The nanobody in this study covers one face of a bacterial toxin, a surface formed by two helices, an adjoining strand and the chain's N-terminal end. Greasy side chains lie there among both positive and negative charges. Every structure and outcome below is a computational prediction, and none comes from an assay.

Target sequence: MSDYRLIISPAARNDLKDIYQFGLRNWGASQSLRYLENLKERFWALTEQPLIGIERFELLPGMRSLPVESHIVFYQVRSKQIEIIRVLHGRQDPNRHIIK

Starting nanobody: QVQLVESGGGPVEAGGSLRLSCAASGRTDGLEVMAWFRQAPGKEREFLSVLRWKSGITSIADSVKGRFTMSRDPAKITVYLQMNGLKPEDTAVYYCAAEDVLSFFTIQDGDEDADWGQGTQVTVSS

Co-folded model of the target and the binder:
């Protein structure tokens, strides 16, 4: 088993809160919770296979992306850690939401 | 929101074994992960292992691989830490932690939003 640590950045935490709240308003608590569960299971899976996502060096050094459901998870692989940087809807422009 | 009670700590001779238990109660229907940590006097809290509740898949820190293993009993909503080949440097307070799926922090960082047990002391003598 990998010993990669999983970290969720403050921006990604806000993304997850927004995703949950949107789902709660539009689909109800049960479906919104299931969607969040799927996202978080993929985060944990990244600690087992850190390099599975597509390299996105054009956004930031070490950046990778992985589609999950209707969203794309943007994360960085560093020494013994996976940091979830953003969780953006597939129609959002990552250049507008990641690069500051 | 989730209550955690650790047990099974105590004194043990070097080379010996202990099995720690952590029983979860309260609102456990959203339980995502359970984990073990330890903290020796004057040191930072150290991550030891995590168990993903639904699958039972575990991950264990390199520092204790081969000596410690984590497992669960789903019926009792309990996790275990089997510790073998104990050394004096394993002396610490051992903590159980749990994280709900609605938590947006990770338990492996010792997240303040996780639910924490009171800890159980393990003392390894030579």
């Amino acid at each position: 088993m990998s010993d990669y640590r999983l970290i969720i950045s403050p921006a990604a935490r806000n993304d997850l809160k927004d995703i949950y709240q949107f789902g709660l308003r539009n689909w109800g608590a049960s479906q919104s919770l299931r969607y969040l569960e799927n996202l978080k299971e993929r985060f944990w899976a990244l600690t087992e296979q850190p390099l599975i996502g597509i390299e996105r060096f054009e956004l930031l050094p070490g950046m990778r992306s992985l589609p999950v459901e209707s969203h794309i998870v943007f994360y960085q692989v560093r020494s013994k850690q996976i940091e979830i940087i953003r969780v953006l809807h597939g129609r959002q422009d990552p250049n507008r939401h990641i690069i500051k | 929101q989730v209550q955690l009670v650790e047990s099974g700590g105590g004194p043990v001779e070097a080379g010996g074994s202990l099995r720690l238990s952590c029983a979860a109660s309260g609102r456990t229907d959203g339980l995502e992960v359970m984990a073990w940590f330890r903290q020796a006097p004057g040191k930072e809290r150290e991550f030891l292992s995590v168990l993903r509740w639904k699958s039972g898949i575990t991950s264990i820190a390199d520092s204790v691989k081969g000596r410690f293993t984590m497992s669960r009993d789903p019926a009792k909503i309990t996790v275990y830490l089997q510790m073998n080949g104990l050394k004096p440097e394993d002396t610490a307070v051992y903590y159980c932690a749990a994280e709900d799926v609605l938590s947006f922090f990770t338990i492996q960082d010792g997240d303040e939003d996780a639910d924490w047990g009171q800890g159980t002391q393990v003392t390894v003598s030579s």

Numbering runs sequentially along each chain, not by an antibody scheme. At the outset, the binder's CDR3 loop lies across both helices and reaches the strand, CDR1 meets target K40 and W44, and CDR2 pairs with target glutamates. Each variant is built on and compared with the baseline, the best design so far.

## I57R/V101I/F104G

With I57R/V101I/F104G, the binder may well bind the target much as before. In CDR2, R57 forms a salt bridge with target E48, which isoleucine only grazed. In CDR3, I101 trades target L33 for L36 and K40 while staying against E37. Glycine at 104 gives up the phenylalanine's packing on target R13, L16, K17 and L36. Gains may offset losses, but the three effects cannot be separated. The starting design remains the baseline.

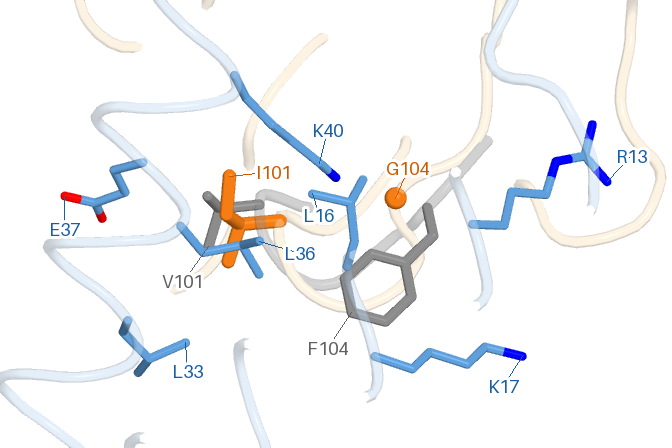
V101I and F104G near target R13, L16, K17, L33, L36, E37 and K40, with old side chains gray, new ones orange and target residues blue. Here and below, any dashes link polar atoms that lie close in one sampled model; a bond that most other predictions lack is treated as absent in the text.

## F104K

Predicted binding for the F104K variant is weaker than for the baseline. The binder's phenylalanine rests on target L16 and L36 and against R13 and K17, whereas the lysine variant cannot be placed reliably. A positive charge probably suits neither the leucines nor their basic neighbors. F104 stays.

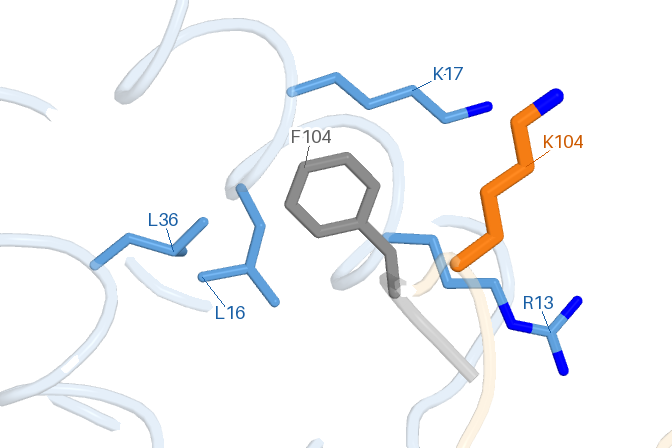
F104K laid onto the earlier design's pose, beside target R13, L16, K17 and L36.

## L102Y/T106A

The modeled complex suggests that L102Y/T106A tightens binding. Y102 covers target Y20 and L33 as leucine did, now with a broad aromatic ring. A106 surrenders the threonine's packing on target L6, I7 and I8 and its hydrogen bond to the L6 backbone.

The binder also shifts: its F47 meets target R5, T58 hydrogen bonds to S2 backbone to backbone, and I60 reaches M1, while CDR2 loses salt bridges to target E37 and E48. The benefit could come from the ring, the new seating or both. The pair enters the baseline.

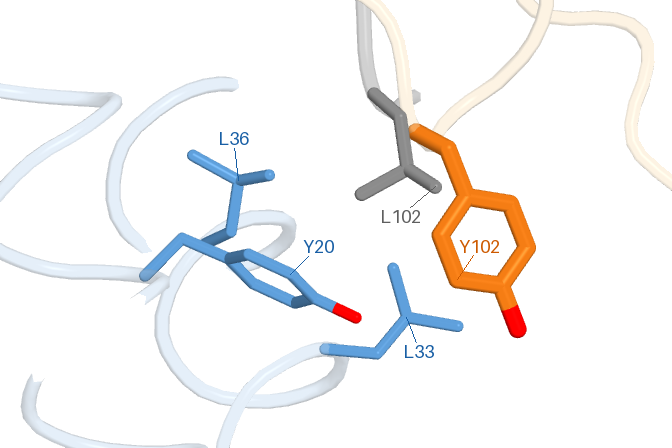
L102Y beside target Y20, L33 and L36.

## I57R

With I57R alone, the binder is expected to hold the target less avidly. The arginine again forms a salt bridge with target E48, and other contacts appear, but binder T58 loses its backbone bond to target S2 and CDR1 loses packing on K40 and W44. An exposed ion pair competes with water and may not repay such disturbance. I57 is retained.

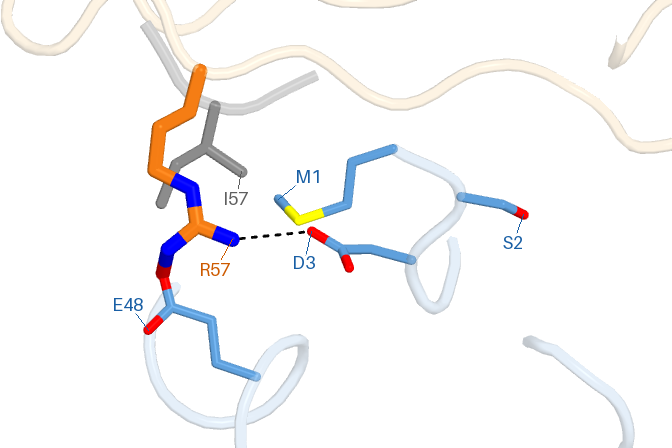
I57R near target M1, S2, D3 and E48.

## D109M

Computed binding strength for D109M is higher than for the baseline. In the shifted pose, this CDR3 aspartate forms a salt bridge with target R13. Methionine instead packs on target I8, P10 and R13, where the strand leads into a helix, and binder D111 takes over the salt bridge. The design plausibly gains nonpolar contact without leaving the arginine unpaired. D109M is carried forward.

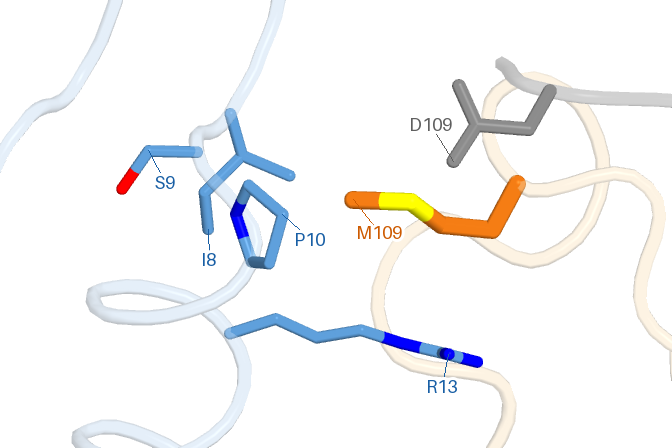
D109M beside target I8, S9, P10 and R13.

## E32N

The model suggests that E32N greatly loosens binding. This CDR1 glutamate forms a salt bridge with target K40, and neutral asparagine can only lean against the lysine. The binder shifts, losing its contacts from F47 to target R5 and from T58 to S2. Binder E99 pairs with K40 instead, apparently a poor substitute. E32 stays.

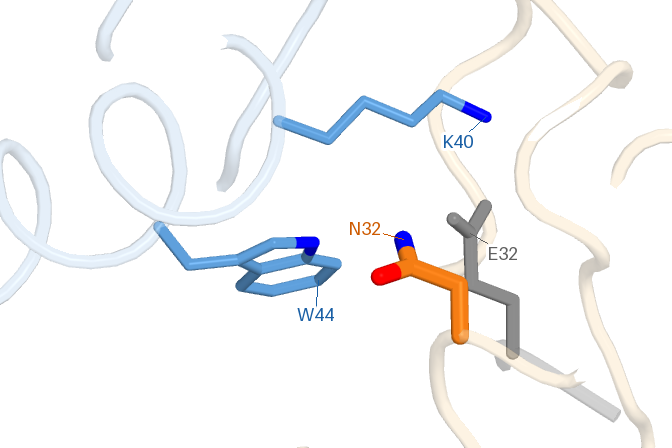
E32N near target K40 and W44.

## F104G/Q108D

With F104G/Q108D, the binder is predicted to bind far less avidly. In the baseline, F104 fits among target R13, L16, K17, Y20 and L36, while Q108, also in CDR3, packs on target I7 and hydrogen bonds to the I8 backbone. The variant has no dependable pose. Removing the ring looks costly, but F104G was tolerated in different company earlier, so it cannot simply take the blame. Neither mutation is kept.

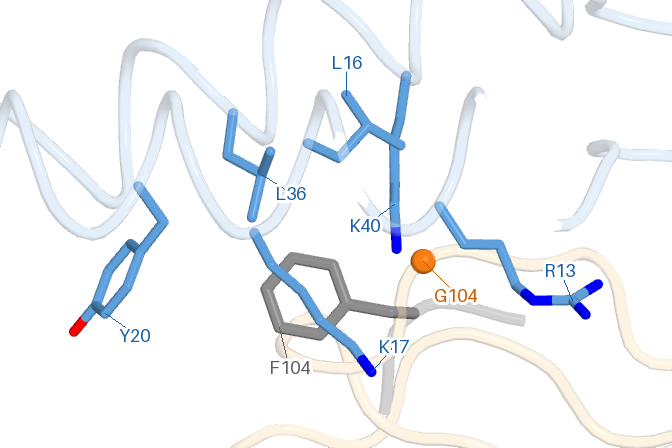
F104G beside target R13, L16, K17, Y20, L36 and K40.

## I107V/Q108D

Modeled binding for I107V/Q108D is much weaker than for the baseline. Binder I107 has no lasting contact with the target, whereas Q108 grips the strand, and again no reliable pose emerges. Suspicion falls on Q108D, which this variant shares with the previous one, although valine could also alter the loop's shape. The baseline is unchanged.

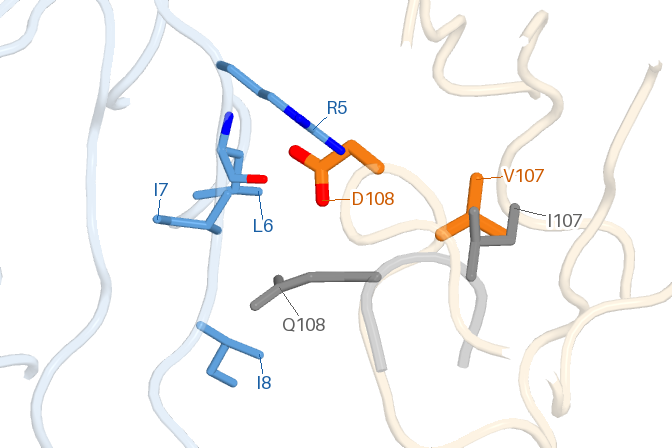
I107V and Q108D laid onto the earlier design's pose, near target R5, L6, I7 and I8.

## V101E

The modeled complex suggests that V101E strengthens binding. Like valine, the glutamate packs on target L33 and hydrogen bonds to K40 through its backbone. It also brings a negative charge close to target E37, ordinarily a drawback, so its own contacts do not explain the gain. Elsewhere, binder F105 gains packing on target K40 and W44, and S59 bonds to the S2 backbone, though some other packing is lost. Better seating of the loop is one possible reason. V101E joins the baseline.

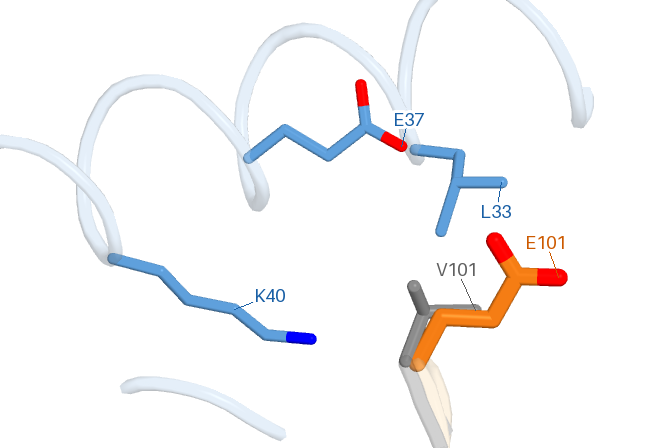
V101E beside target L33, E37 and K40.

## F105R

With F105R, the binder may well bind the target much less avidly. This CDR3 phenylalanine fills a largely hydrophobic hollow lined by target L6, I8, L16, K40, F43 and W44. With arginine, the model finds no convincing placement. Burying a positive charge there, next to a lysine, is probably too costly. F105 remains.

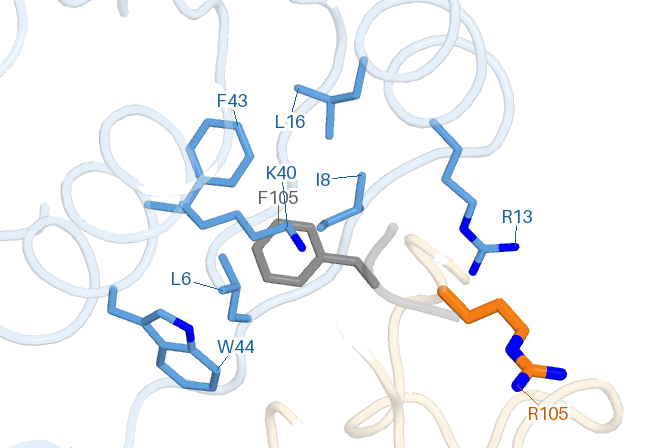
F105R among target L6, I8, R13, L16, K40, F43 and W44.

## Q108D

Predicted affinity for Q108D alone is lower than for the baseline. The binder's glutamine now packs on target L6, I7 and W44 and makes a backbone-to-backbone hydrogen bond with I8. Aspartate exchanges all this for a salt bridge with target R5, and binder F105 slips off K40 and W44. A close fit along the strand appears to be worth more than the ion pair. Q108 is retained.

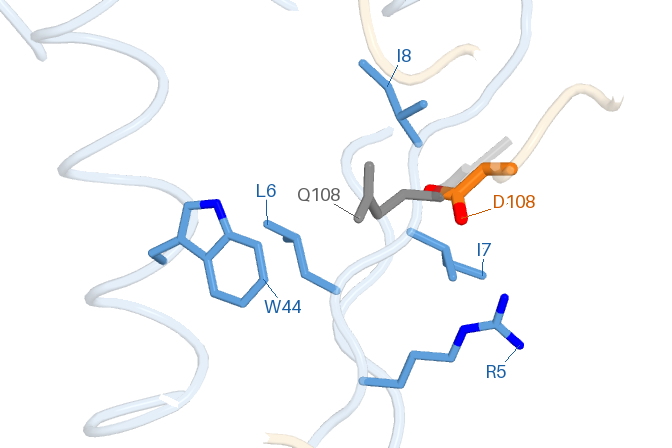
Q108D near target R5, L6, I7, I8 and W44.

## E32N with E101 present

The model suggests that E32N sharply weakens binding on this newer baseline. Binder E32 now lies near the like-charged target E37 but still pairs with K40. Asparagine should relieve that repulsion, yet the complex cannot be placed with confidence. The same large predicted loss on two backgrounds points to the salt bridge as an anchor, and E32 stays.

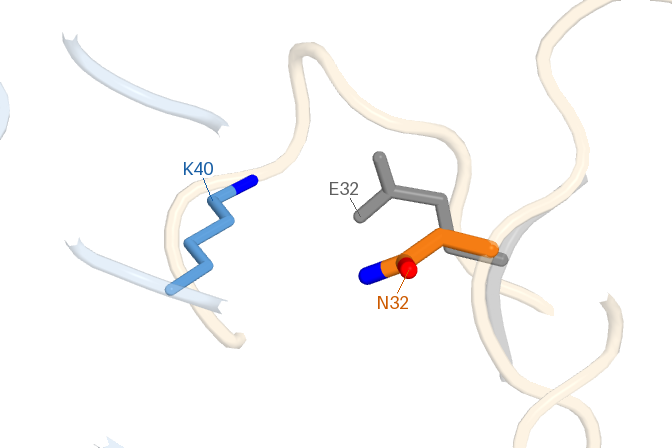
E32N beside target K40.

## G30R/Q108D

With G30R/Q108D, the binder is expected to bind far less avidly. CDR1 position 30 makes no persistent target contact as either residue, and D108 again swaps its fit on the strand for target R5. This time binder E32 also loses its salt bridge to target K40. Since the predicted drop exceeds that for Q108D alone, replacing the flexible glycine may disturb CDR1. Both mutations are dropped.

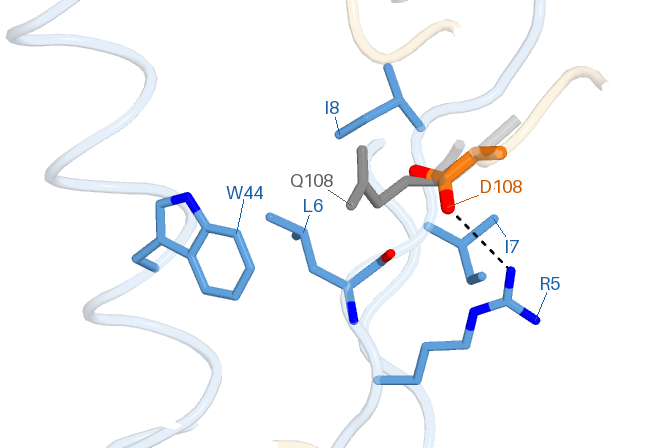
Q108D near target R5, L6, I7, I8 and W44.

## D29S

Computed binding for D29S is about level with the baseline. Neither aspartate nor serine at this CDR1 position stays in touch with the target, which probably explains why the charge matters so little. The baseline keeps D29.

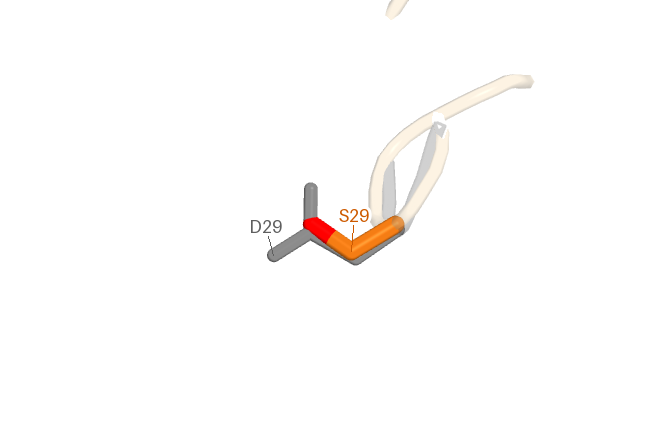
D29S, with no target residue close enough to be drawn.

## I57R/E101I

The modeled complex suggests that I57R/E101I loosens binding considerably. R57 trades a glancing contact with target M1 for the E48 salt bridge. I101 preserves the packing on target L33 and the backbone bond to K40 while removing the charge near E37. Both changes look helpful locally, but binder Q108 loses its backbone bond to target I8, and M109 leaves S9. The cost may lie in that looser hold on the strand. Neither mutation is adopted.

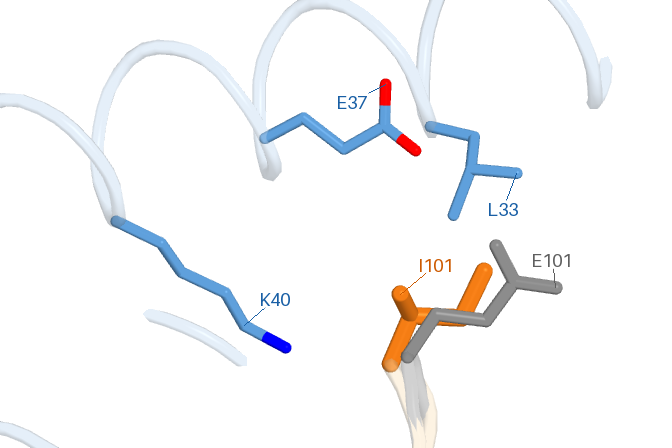
E101I beside target L33, E37 and K40.

## K54S

With K54S, the binder may well bind about as avidly as before. This CDR2 lysine paired with target E37 in the starting design, but it has no stable partner in the current baseline, and serine finds none either. Small gains and losses elsewhere seem to cancel. K54 stays.

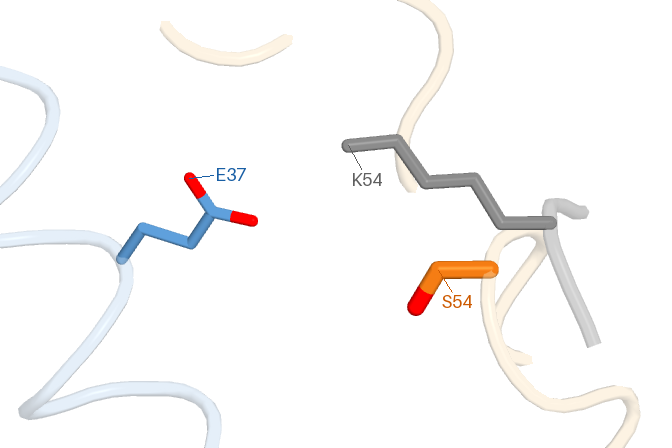
K54S near target E37.

## I57R/E101I/I107V

Predicted binding for I57R/E101I/I107V is weaker than for the baseline. R57 reaches target E48, I101 packs on target L33, L36, E37 and K40, and position 107 remains out of steady contact. Meanwhile the binder loses the T58 bond to target S2, F105 packing on W44 and Q108 packing on I7. The predicted loss is milder than without I107V, perhaps because the loop settles differently, but the added contacts do not seem to repay those lost. The baseline stands.

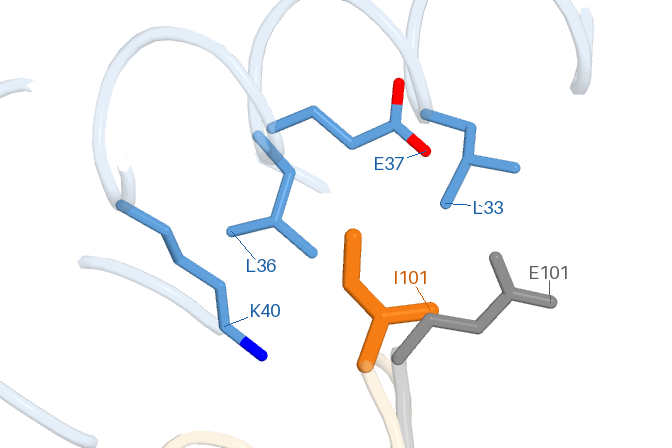
E101I beside target L33, L36, E37 and K40.

## Q108E

The model suggests that Q108E greatly weakens binding. Glutamate is nearly the same shape as glutamine, yet it only brushes target L6, I7, I8 and W44, and the backbone bond to I8 disappears. Binder E101 also comes off target L33. Taken with Q108D, this implies that negative charge, rather than shorter reach alone, is the difficulty on this mostly nonpolar patch. Q108 is kept.

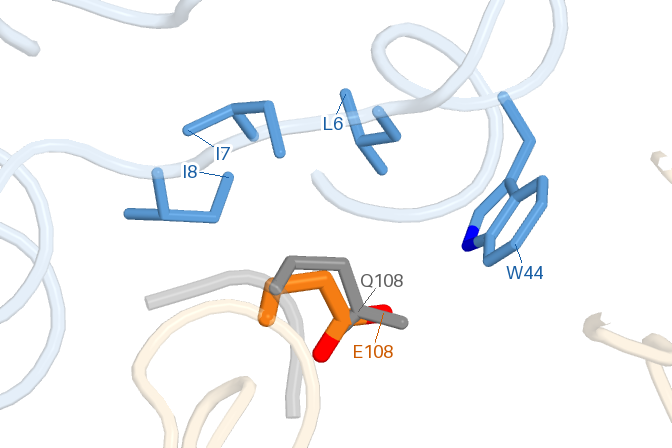
Q108E near target L6, I7, I8 and W44.

## I57P/D100N/D111E

With I57P/D100N/D111E, the binder is predicted to bind more avidly. P57 packs on target M1, which isoleucine hardly reached, and its ring may stiffen CDR2. In CDR3, position 100 only grazes target K40 before and after. E111 gives up the salt bridge to target R13, but binder D113 takes it over, and K54 gains one with target E41. No single mutation can be credited, and all three are carried forward.

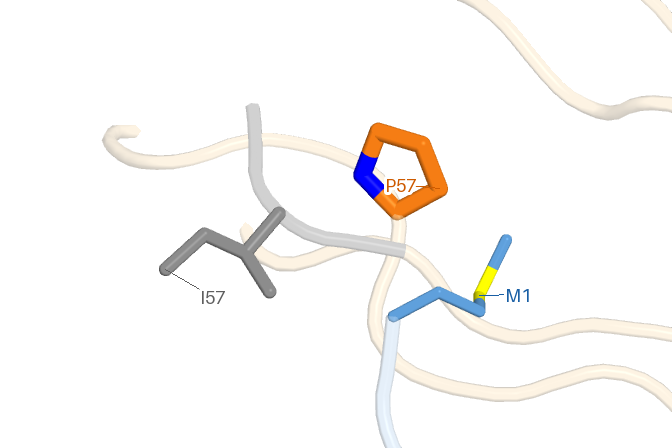
I57P beside target M1.

## What the target favors

The best design combines I57P, D100N, V101E, L102Y, T106A, D109M and D111E. It is predicted to bind far more strongly than the starting nanobody, and its interface is modeled with confidence.

Final nanobody: QVQLVESGGGPVEAGGSLRLSCAASGRTDGLEVMAWFRQAPGKEREFLSVLRWKSGPTSIADSVKGRFTMSRDPAKITVYLQMNGLKPEDTAVYYCAAENEYSFFAIQMGEEDADWGQGTQVTVSS

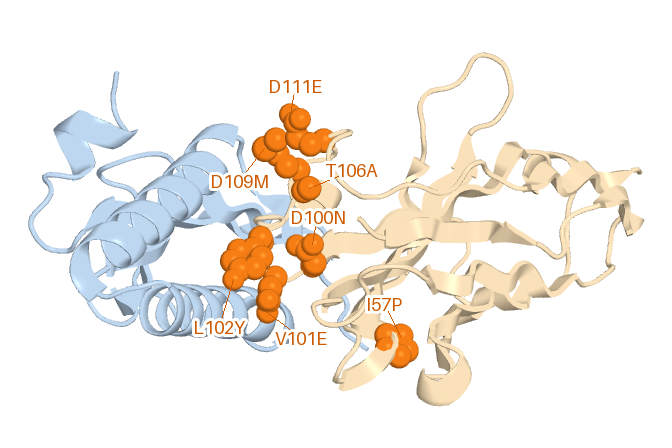
The whole final complex, with the target pale blue, the binder pale orange and side chains that differ from the start as orange spheres.

The predictions favor a CDR3 that lays large, uncharged side chains across the helices and strand. Binder F105 fills the hollow around target L6, I8, L16, F43 and W44, and F104 sits between R13, L16, K17, Y20 and L36, though its removal was tolerated in one combination. Neutral glutamine at 108 holds the strand, and methionine at 109 suits target I8 and P10. Y102 on target Y20 and L33, and P57 on M1, belong to favored combinations but were never tested alone.

Charge is favored at particular places. Binder E32 pairs with target K40, and an acidic CDR3 residue meets target R13, a role that passes between positions. Glutamate is preferred over valine at 101, for reasons the contacts leave unclear. Positions 29 and 54 each tolerate serine.

The predictions argue against positive charge at binder 104 or 105, negative charge at 108 and neutralizing E32. They also offer no support for arginine at 57, despite its salt bridge. On this surface, a new ion pair is favored only when the hydrophobic packing and backbone hydrogen bonds along the strand survive with it.